# Reading a nanobody interface on the molybdopterin synthase sulfur carrier subunit

A phenylalanine on a β-strand is the landmark of this site on the bacterial molybdopterin synthase sulfur carrier subunit. Aliphatic side chains surround it, with lysines and polar loops farther out. The binder is a nanobody, numbered sequentially along its chain. Every structure here is computed, and every verdict on binding comes from a prediction rather than a measurement.

Target sequence: MKIKVKYFLNFKKISGHSKEELFFKNEEVNVQDVFKVLNNKYQIEYKKVVSTGIVMVNNRSINQLKKENTILKDGDELIILPMISGG

Starting nanobody: QVQLVESGGGLAKPGGSLRLSCVATGTISSDTLMGWYRQAPGKDRELVAEILSSGETDYADSVKGRFTISRDDAKNAVYLQMSDLKSEDTAVYYCNILVFHRSGGDLTMDEYWGQGTRVTVSS

Computed backbone of the complex, before any changes:
Amino acid sequence: MKIKVKYFLNFKKISGHSKEELFFKNEEVNVQDVFKVLNNKYQIEYKKVVSTGIVMVNNRSINQLKKENTILKDGDELIILPMISGG
Amino acid sequence: QVQLVESGGGLAKPGGSLRLSCVATGTISSDTLMGWYRQAPGKDRELVAEILSSGETDYADSVKGRFTISRDDAKNAVYLQMSDLKSEDTAVYYCNILVFHRSGGDLTMDEYWGQGTRVTVSS
Repeated sequence: MKIKVKYFLNFKKISGHSKEELFFKNEEVNVQDVFKVLNNKYQIEYKKVVSTGIVMVNNRSINQLKKENTILKDGDELIILPMISGG
Repeated sequence: QVQLVESGGGLAKPGGSLRLSCVATGTISSDTLMGWYRQAPGKDRELVAEILSSGETDYADSVKGRFTISRDDAKNAVYLQMSDLKSEDTAVYYCNILVFHRSGGDLTMDEYWGQGTRVTVSS
């Protein structure tokens, strides 16, 4: 299973990438599984990211999905942003 | 549908200046992250500068102090003022706009790219 990760703003500096591809052997991968890899590689912790920023799967925030338990499909994009000013 | 139209690229000498413009057609919300990326031959596309709707900016280290990003929400436009141009700035420059939509508790995003405008810096 291939998952794409896109980094914006400060997360680009932390990871050293604007995007990368992660490969998983498991049949079922969730957002928490992806963040275990990101934490191991870059010390990007799920709880810190969601407290100060936004995590999206494709074009939707995980807050309206199942948060860290959101199931990913092959070729899905996980997008990490700092907090966007809004209304 | 939103389309991004870039302009302002061209040929410059080292130490020169150019101003890139990107105008979005159609109606977009002000809840956006606007940016400029560039791609030199044989290299990956890289961030040059980004600007949030709040006005907060971020720049690649290679362009800090030389390039300035700005936006005009009334015109749905983002600009890149490039000064003290160097040969390593030669690339195709792409406008990027992320548009965020909030409805109730839902947050969604659309991503738009321009066609690119060429900047060549040579003596």

That phenylalanine is the target's Phe8, and the nanobody's Leu33 and Leu98 start out resting on it. Each round modifies the best design so far and is judged against it.

## Round 1: Phe100 to His

Phe100, in the nanobody's CDR3, lies against the target's Leu81 and Ile84. Replacing it with His is expected to hurt badly. The complex can no longer be modelled reliably, perhaps because the smaller, more polar ring suits those greasy neighbours poorly.

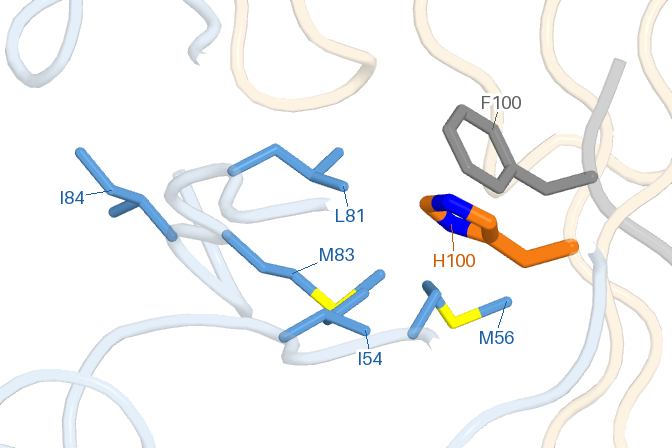
Phe100 to His near the target's Leu81 and Ile84, with the old side chain gray, the new one orange and target residues blue. In every panel, a dashed line is a polar contact in that particular model; a bond that most other predictions lack is treated as absent in the text.

## Round 2: Leu52 to Phe, Glu111 to Leu

Leu52 in CDR2 touches the target's Leu9 and Ile84, while Glu111 in CDR3 forms a salt bridge with target Lys6. With Phe and Leu in their places, the design scores far below the original. No dependable binding geometry emerges. Crowding at 52 or the lost charge at 111 could be responsible.

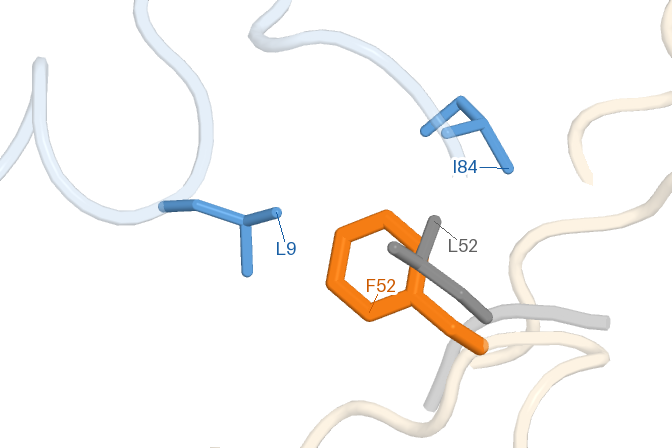
Leu52 to Phe beside the target's Leu9 and Ile84.

## Round 3: Leu107 to Asn, Thr108 to Ile

In CDR3, Leu107 contacts target Ile54 and Ser61, and its backbone hydrogen-bonds to Ser61 and Gln64. Thr108 only grazes the target. Switching them to Asn and Ile is expected to hurt a great deal, and the nanobody's placement becomes uncertain. A polar amide may suit Ile54 poorly, though Ile108 could also contribute.

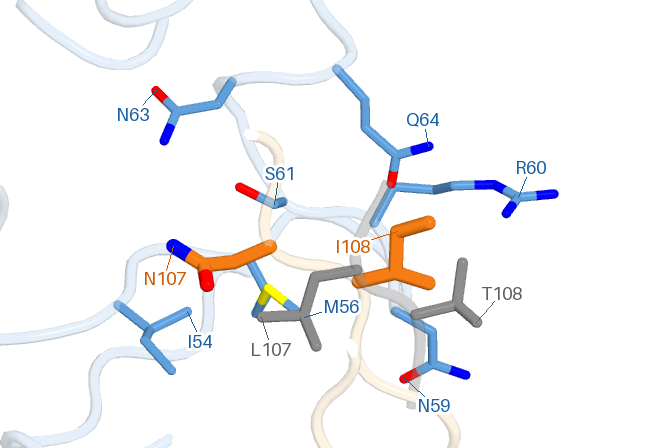
Leu107 to Asn and Thr108 to Ile near the target's Ile54, Ser61 and Gln64.

## Round 4: Glu50 to Asp, Leu52 to Phe

Glu50 in CDR2 pairs with the target's Lys12 and hydrogen-bonds to its Leu9 backbone; Leu52 touches target Leu9 and Ile84. The Asp and Phe combination scores below the starting design, again without a trustworthy model of the complex. Asp may fall short of Glu's partners, and Phe52, never tested alone, remains a suspect.

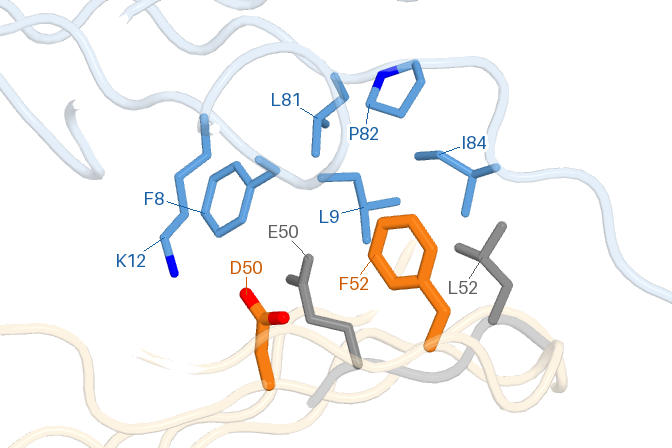
Glu50 to Asp and Leu52 to Phe with the target's Leu9, Lys12 and Ile84.

## Round 5: Thr57 to Ile

Thr57 in CDR2 has no consistent contact with the target. Ile here is expected to help, and it is carried forward. It merely brushes target Leu9, while the nanobody's Phe100 gains contact with target Met56. The effect may be indirect, since the new side chain's own contacts explain little.

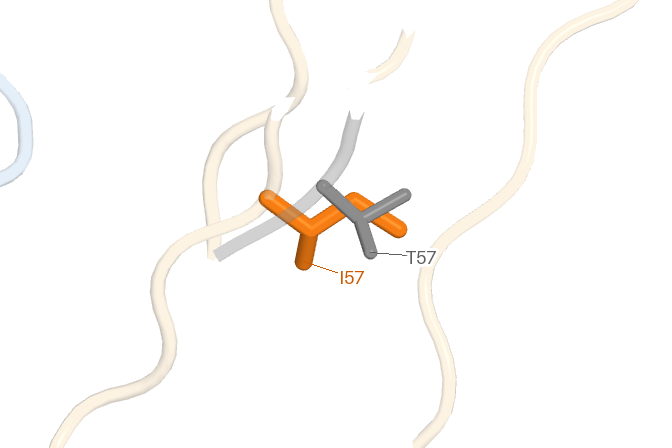
Thr57 to Ile, with no target residue near enough to draw.

## Round 6: Glu56 to Met, Thr108 to Asn

The nanobody's Glu56, in CDR2, leans on target Leu9, and Thr108 skims the target's Met56, Asn59, Arg60 and Gln64. With Met and Asn, the design scores above the best design so far, so both stay. The new methionine spans target Leu9, Asn10 and Pro82, and Asn108 hydrogen-bonds to Gln64. Better nonpolar coverage, the added bond or both could explain the gain.

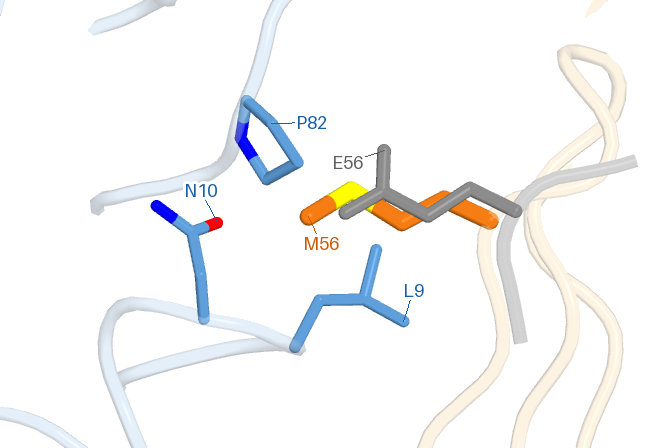
Nanobody Glu56 to Met beside the target's Leu9, Asn10 and Pro82.

## Round 7: Ser54 to Thr, Asp106 to Glu

Ser54 in CDR2 hardly reaches target Ser85, and Asp106 in CDR3 rests against target Gln64. Changing them to Thr and Glu is expected to help, and both are kept. Thr54 now meets target Ile84, the nanobody's Ser53 hydrogen-bonds to the Ile84 backbone, and Glu106 stays on Gln64. A snugger fit around Ile84 is plausible, although neither replacement is isolated.

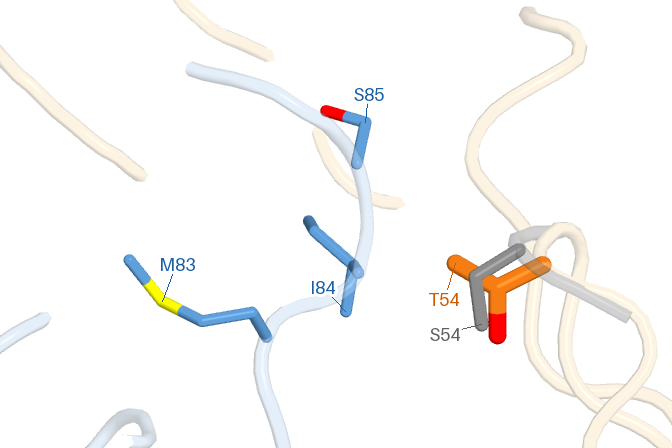
Ser54 to Thr near the target's Met83, Ile84 and Ser85.

## Round 8: Glu106 to Asn, Met109 to His

Glu106 touches target Gln64. Met109, also in CDR3, covers the target's Met56, Asn59 and Ile79 and makes a backbone hydrogen bond with Asn59. The version with Asn and His scores below the best design so far. Its contacts persist except for the one with Ile79, suggesting that histidine lacks methionine's flexible, nonpolar reach. Losing the charge at 106 may matter too.

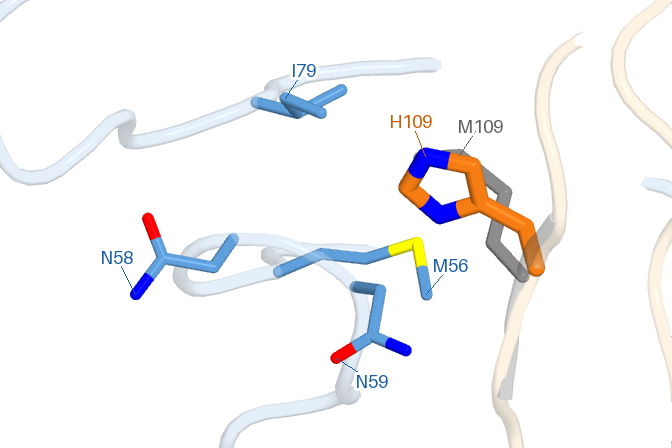
Met109 to His among the target's Met56, Asn59 and Ile79.

## Round 9: Asp31 to Arg, Asp58 to Tyr, Asn108 to Lys

Asp31 in CDR1 grazes target Ile84 and Ser85. Asp58 in CDR2 touches target Leu9 and forms salt bridges with Lys12 and Lys13, while Asn108 bonds to target Gln64. Together, Arg, Tyr and Lys are expected to hurt.

Arg31 settles on Ile84 and Ser85, and Tyr58 lies across Leu9 and both lysines, but the salt bridges from 58 and the hydrogen bond from 108 disappear. A new bridge from the nanobody's Glu106 to target Arg60 does not compensate. All three replacements make the nanobody more positive, which may be unwelcome at a lysine-rimmed site.

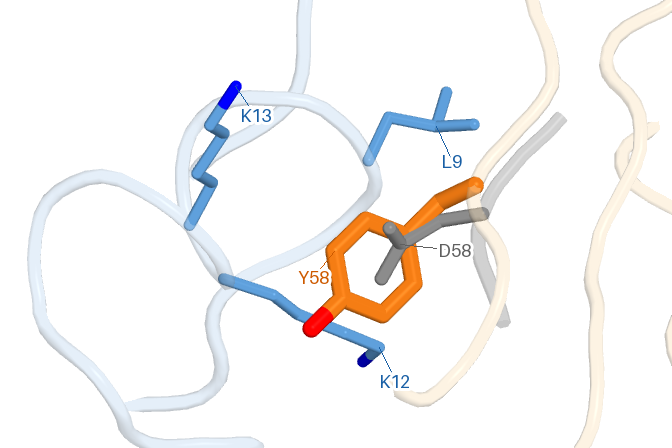
Asp58 to Tyr with the target's Leu9, Lys12 and Lys13.

## Round 10: Leu52 to Tyr, Leu107 to Trp

Both leucines now touch target Ile84, with Leu52 also on Leu9 and Leu107 on Ile54 and Ser61. Installing Tyr and Trp gives a design that scores far below the best design so far. Tyr52 trades Ile84 for Phe8, and Trp107 keeps its backbone bonds but stops packing against Ser61. Some contacts form elsewhere, yet the nanobody's Met56 leaves target Pro82 and Asp58 loses target Leu9 and Lys13. The large rings probably shift the fit.

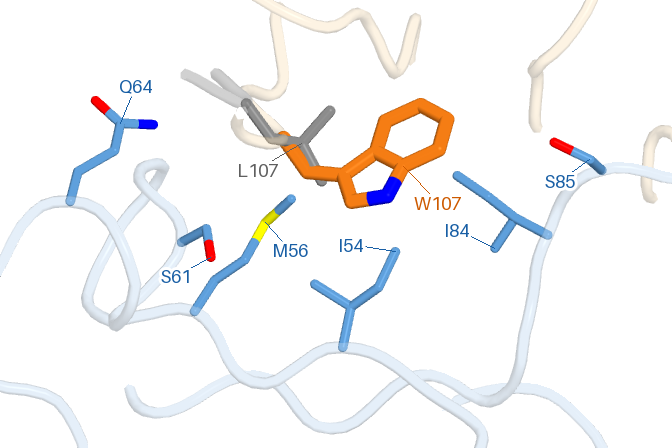
Leu107 to Trp near the target's Ile54, Ser61, Gln64 and Ile84.

## Round 11: Ile57 to Thr, Leu107 to Phe

Ile57 brushes target Leu9, and Leu107 sits among target Ile54, Ser61 and Ile84. Restoring Thr57 while introducing Phe107 is expected to hurt severely. Thr57 stays peripheral, and Phe107 keeps every leucine contact while adding target Met56, so the contacts do not account for the drop. Undoing round 5 probably contributes, and the ring may fit awkwardly.

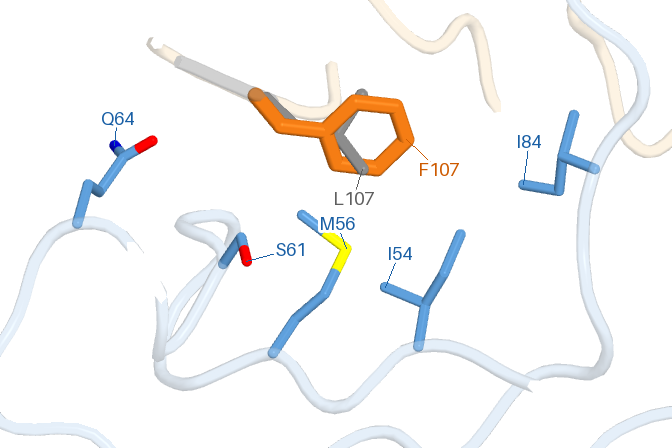
Leu107 to Phe among the target's Ile54, Met56, Ser61 and Ile84.

## Round 12: Leu33 to Ile, Arg102 to Glu

Leu33 in CDR1 rests on target Phe8, while Arg102 in CDR3 now only skims target Ile84 and Ser85. The design carrying Ile and Glu scores far below the best design so far, and its docking is unreliable. Isoleucine branches closer to the backbone and may sit badly on Phe8, but the charge reversal could equally be the cause.

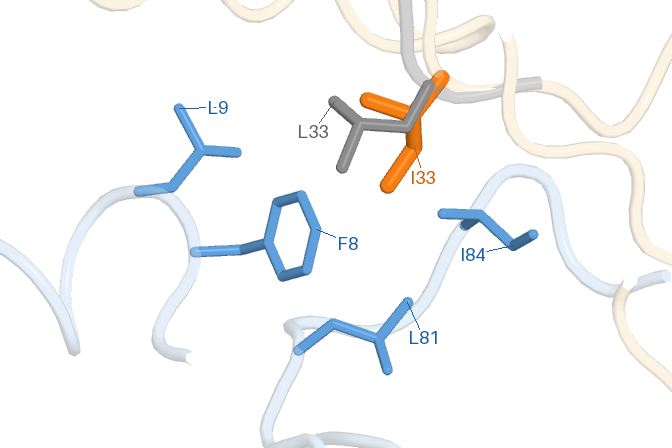
Leu33 to Ile beside the target's Phe8 and Leu9.

## Round 13: Thr54 to Ser, Glu106 to Asp, Leu107 to Ile

Thr54 touches target Ile84, Glu106 touches target Gln64, and Leu107 spans target Ile54, Ser61 and Ile84. Replacing them with Ser, Asp and Ile is expected to hurt substantially. Asp106 stays on Gln64, but Ser54 only grazes Ile84, and Ile107 keeps its backbone bonds while packing against Ile54 alone. Reversing round 7 and changing the branching at 107 may both loosen the fit around Ile84.

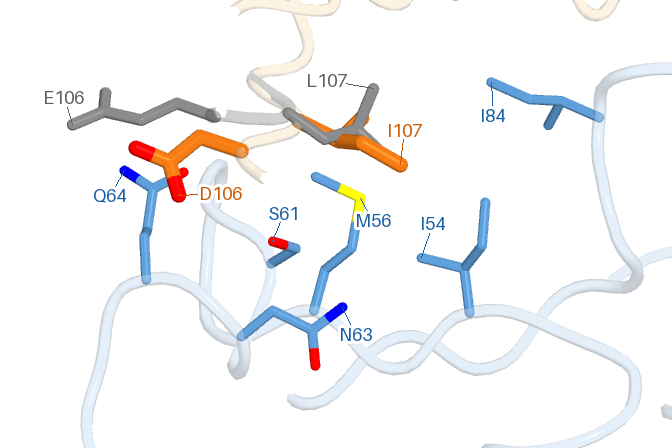
Leu107 to Ile and Glu106 to Asp near the target's Ile54, Ser61, Gln64 and Ile84.

## Round 14: Met56 to Leu, Asn108 to Thr

The nanobody's Met56 covers target Leu9, Asn10 and Pro82, and Asn108 bonds to target Gln64. With Leu and Thr, the result scores below the best design so far. Leu56 misses Asn10 and Thr108 lacks the hydrogen bond. The nanobody's Thr54 also slips off target Ile84, and Asp58 loses its bridge to target Lys12. Shorter reach at either replaced position is a reasonable explanation.

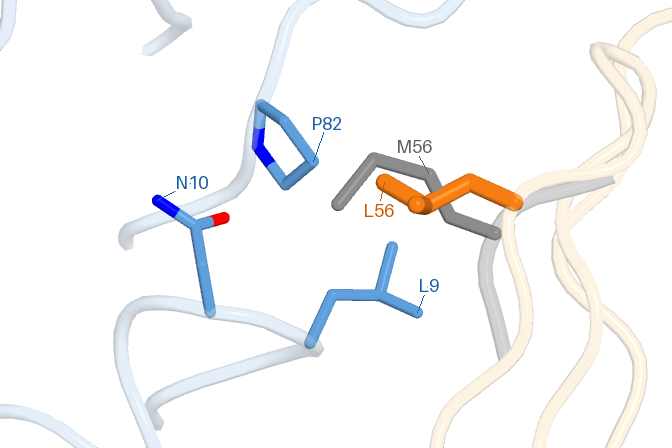
Nanobody Met56 to Leu with the target's Leu9, Asn10 and Pro82.

## Round 15: Asp31 to Glu, Ser53 to Thr, Asp58 to Leu

Asp31 grazes target Ile84 and Ser85, Ser53 in CDR2 bonds to the Ile84 backbone, and Asp58 touches target Leu9 while pairing with Lys12 and Lys13. The move to Glu, Thr and Leu is expected to help, and all three are adopted.

Glu31 reaches Ile84, although Thr53 and Thr54 let go of it. Leu58 lies on Leu9 and Lys12, and that lysine gains a hydrogen bond from framework Tyr37 and packing from Glu50. Leu33 also picks up target Leu9. Closer packing apparently outweighs the lost polar bonds, so the salt bridges from 58 look dispensable.

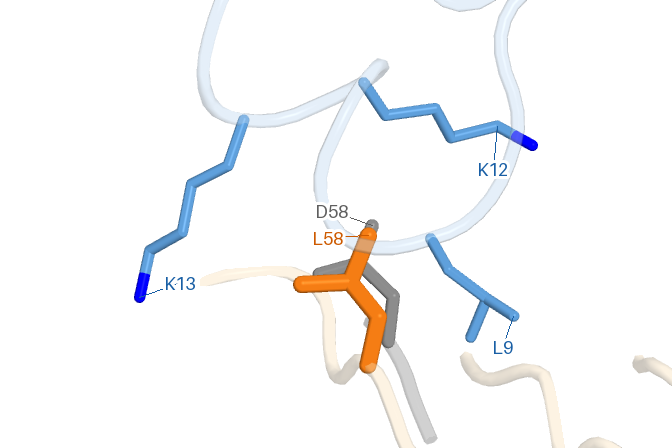
Asp58 to Leu beside the target's Leu9, Lys12 and Lys13.

## Round 16: Glu31 to Gln, Glu111 to Phe

Glu31 rests on target Ile84, and Glu111 pairs with target Lys6. With Gln and Phe, the design scores far below the best design so far. Gln31 keeps Ile84 and Phe111 finds target Phe8 and Ile79, but the salt bridge is gone and Phe100 loses target Met56. Removing the acid at 111 is a likely contributor, as in round 2, though neither round isolates it.

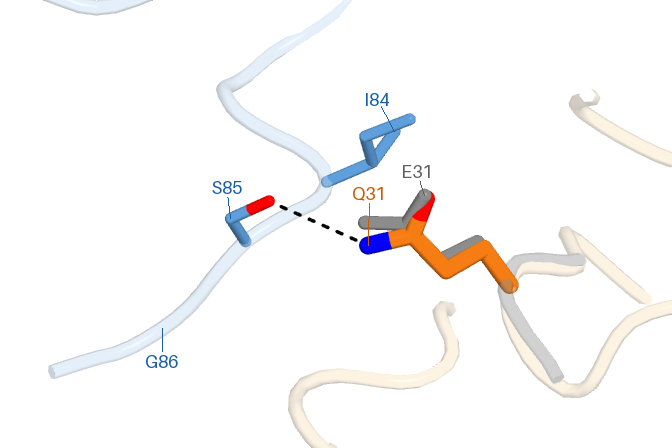
Glu31 to Gln near the target's Ile84, Ser85 and Gly86.

## What this target wants

The overall best is the design from round 15, which scores far above the start and has a confidently predicted interface. It carries Glu31, Thr53, Thr54, Met56, Ile57, Leu58, Glu106 and Asn108.

Final nanobody: QVQLVESGGGLAKPGGSLRLSCVATGTISSETLMGWYRQAPGKDRELVAEILTTGMILYADSVKGRFTISRDDAKNAVYLQMSDLKSEDTAVYYCNILVFHRSGGELNMDEYWGQGTRVTVSS

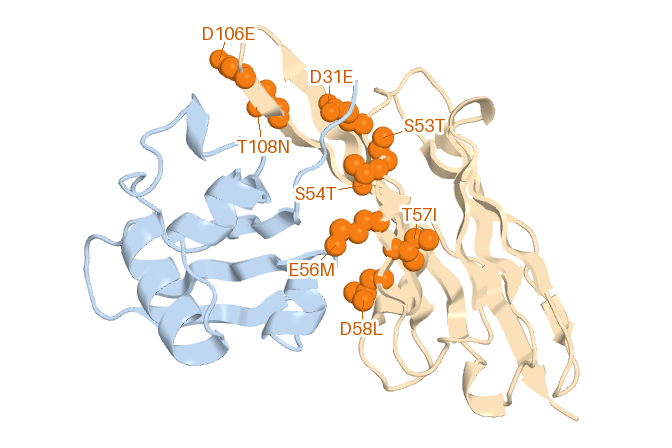
The final complex, with the target pale blue, the nanobody pale orange and side chains that differ from the start as orange spheres.

The predictions favor a closely fitted nonpolar centre. The nanobody's Leu33 and Leu98 cover target Phe8, while its Leu52, Met56 and Leu58 gather around target Leu9. In CDR3, Phe100 meets target Met56, Leu81 and Ile84, Leu107 spans target Ile54, Ser61 and Ile84, and Met109 reaches target Ile79. The backbone at 107 and 109 bonds to target Ser61 and Asn59.

At the rim, the predictions favor glutamates at 50 and 111 facing target Lys12 and Lys6, and Asn108 bonding to target Gln64. They also favor Ile at 57, despite its minimal contact.

They disfavor His at 100 and, less certainly because the replacements came in groups, aromatic rings at 52, any tested substitute for Leu107, His at 109 and a nonpolar residue at 111. Even a swap as mild as Leu to Ile deserves caution here, and extra contacts alone do not guarantee better predicted binding.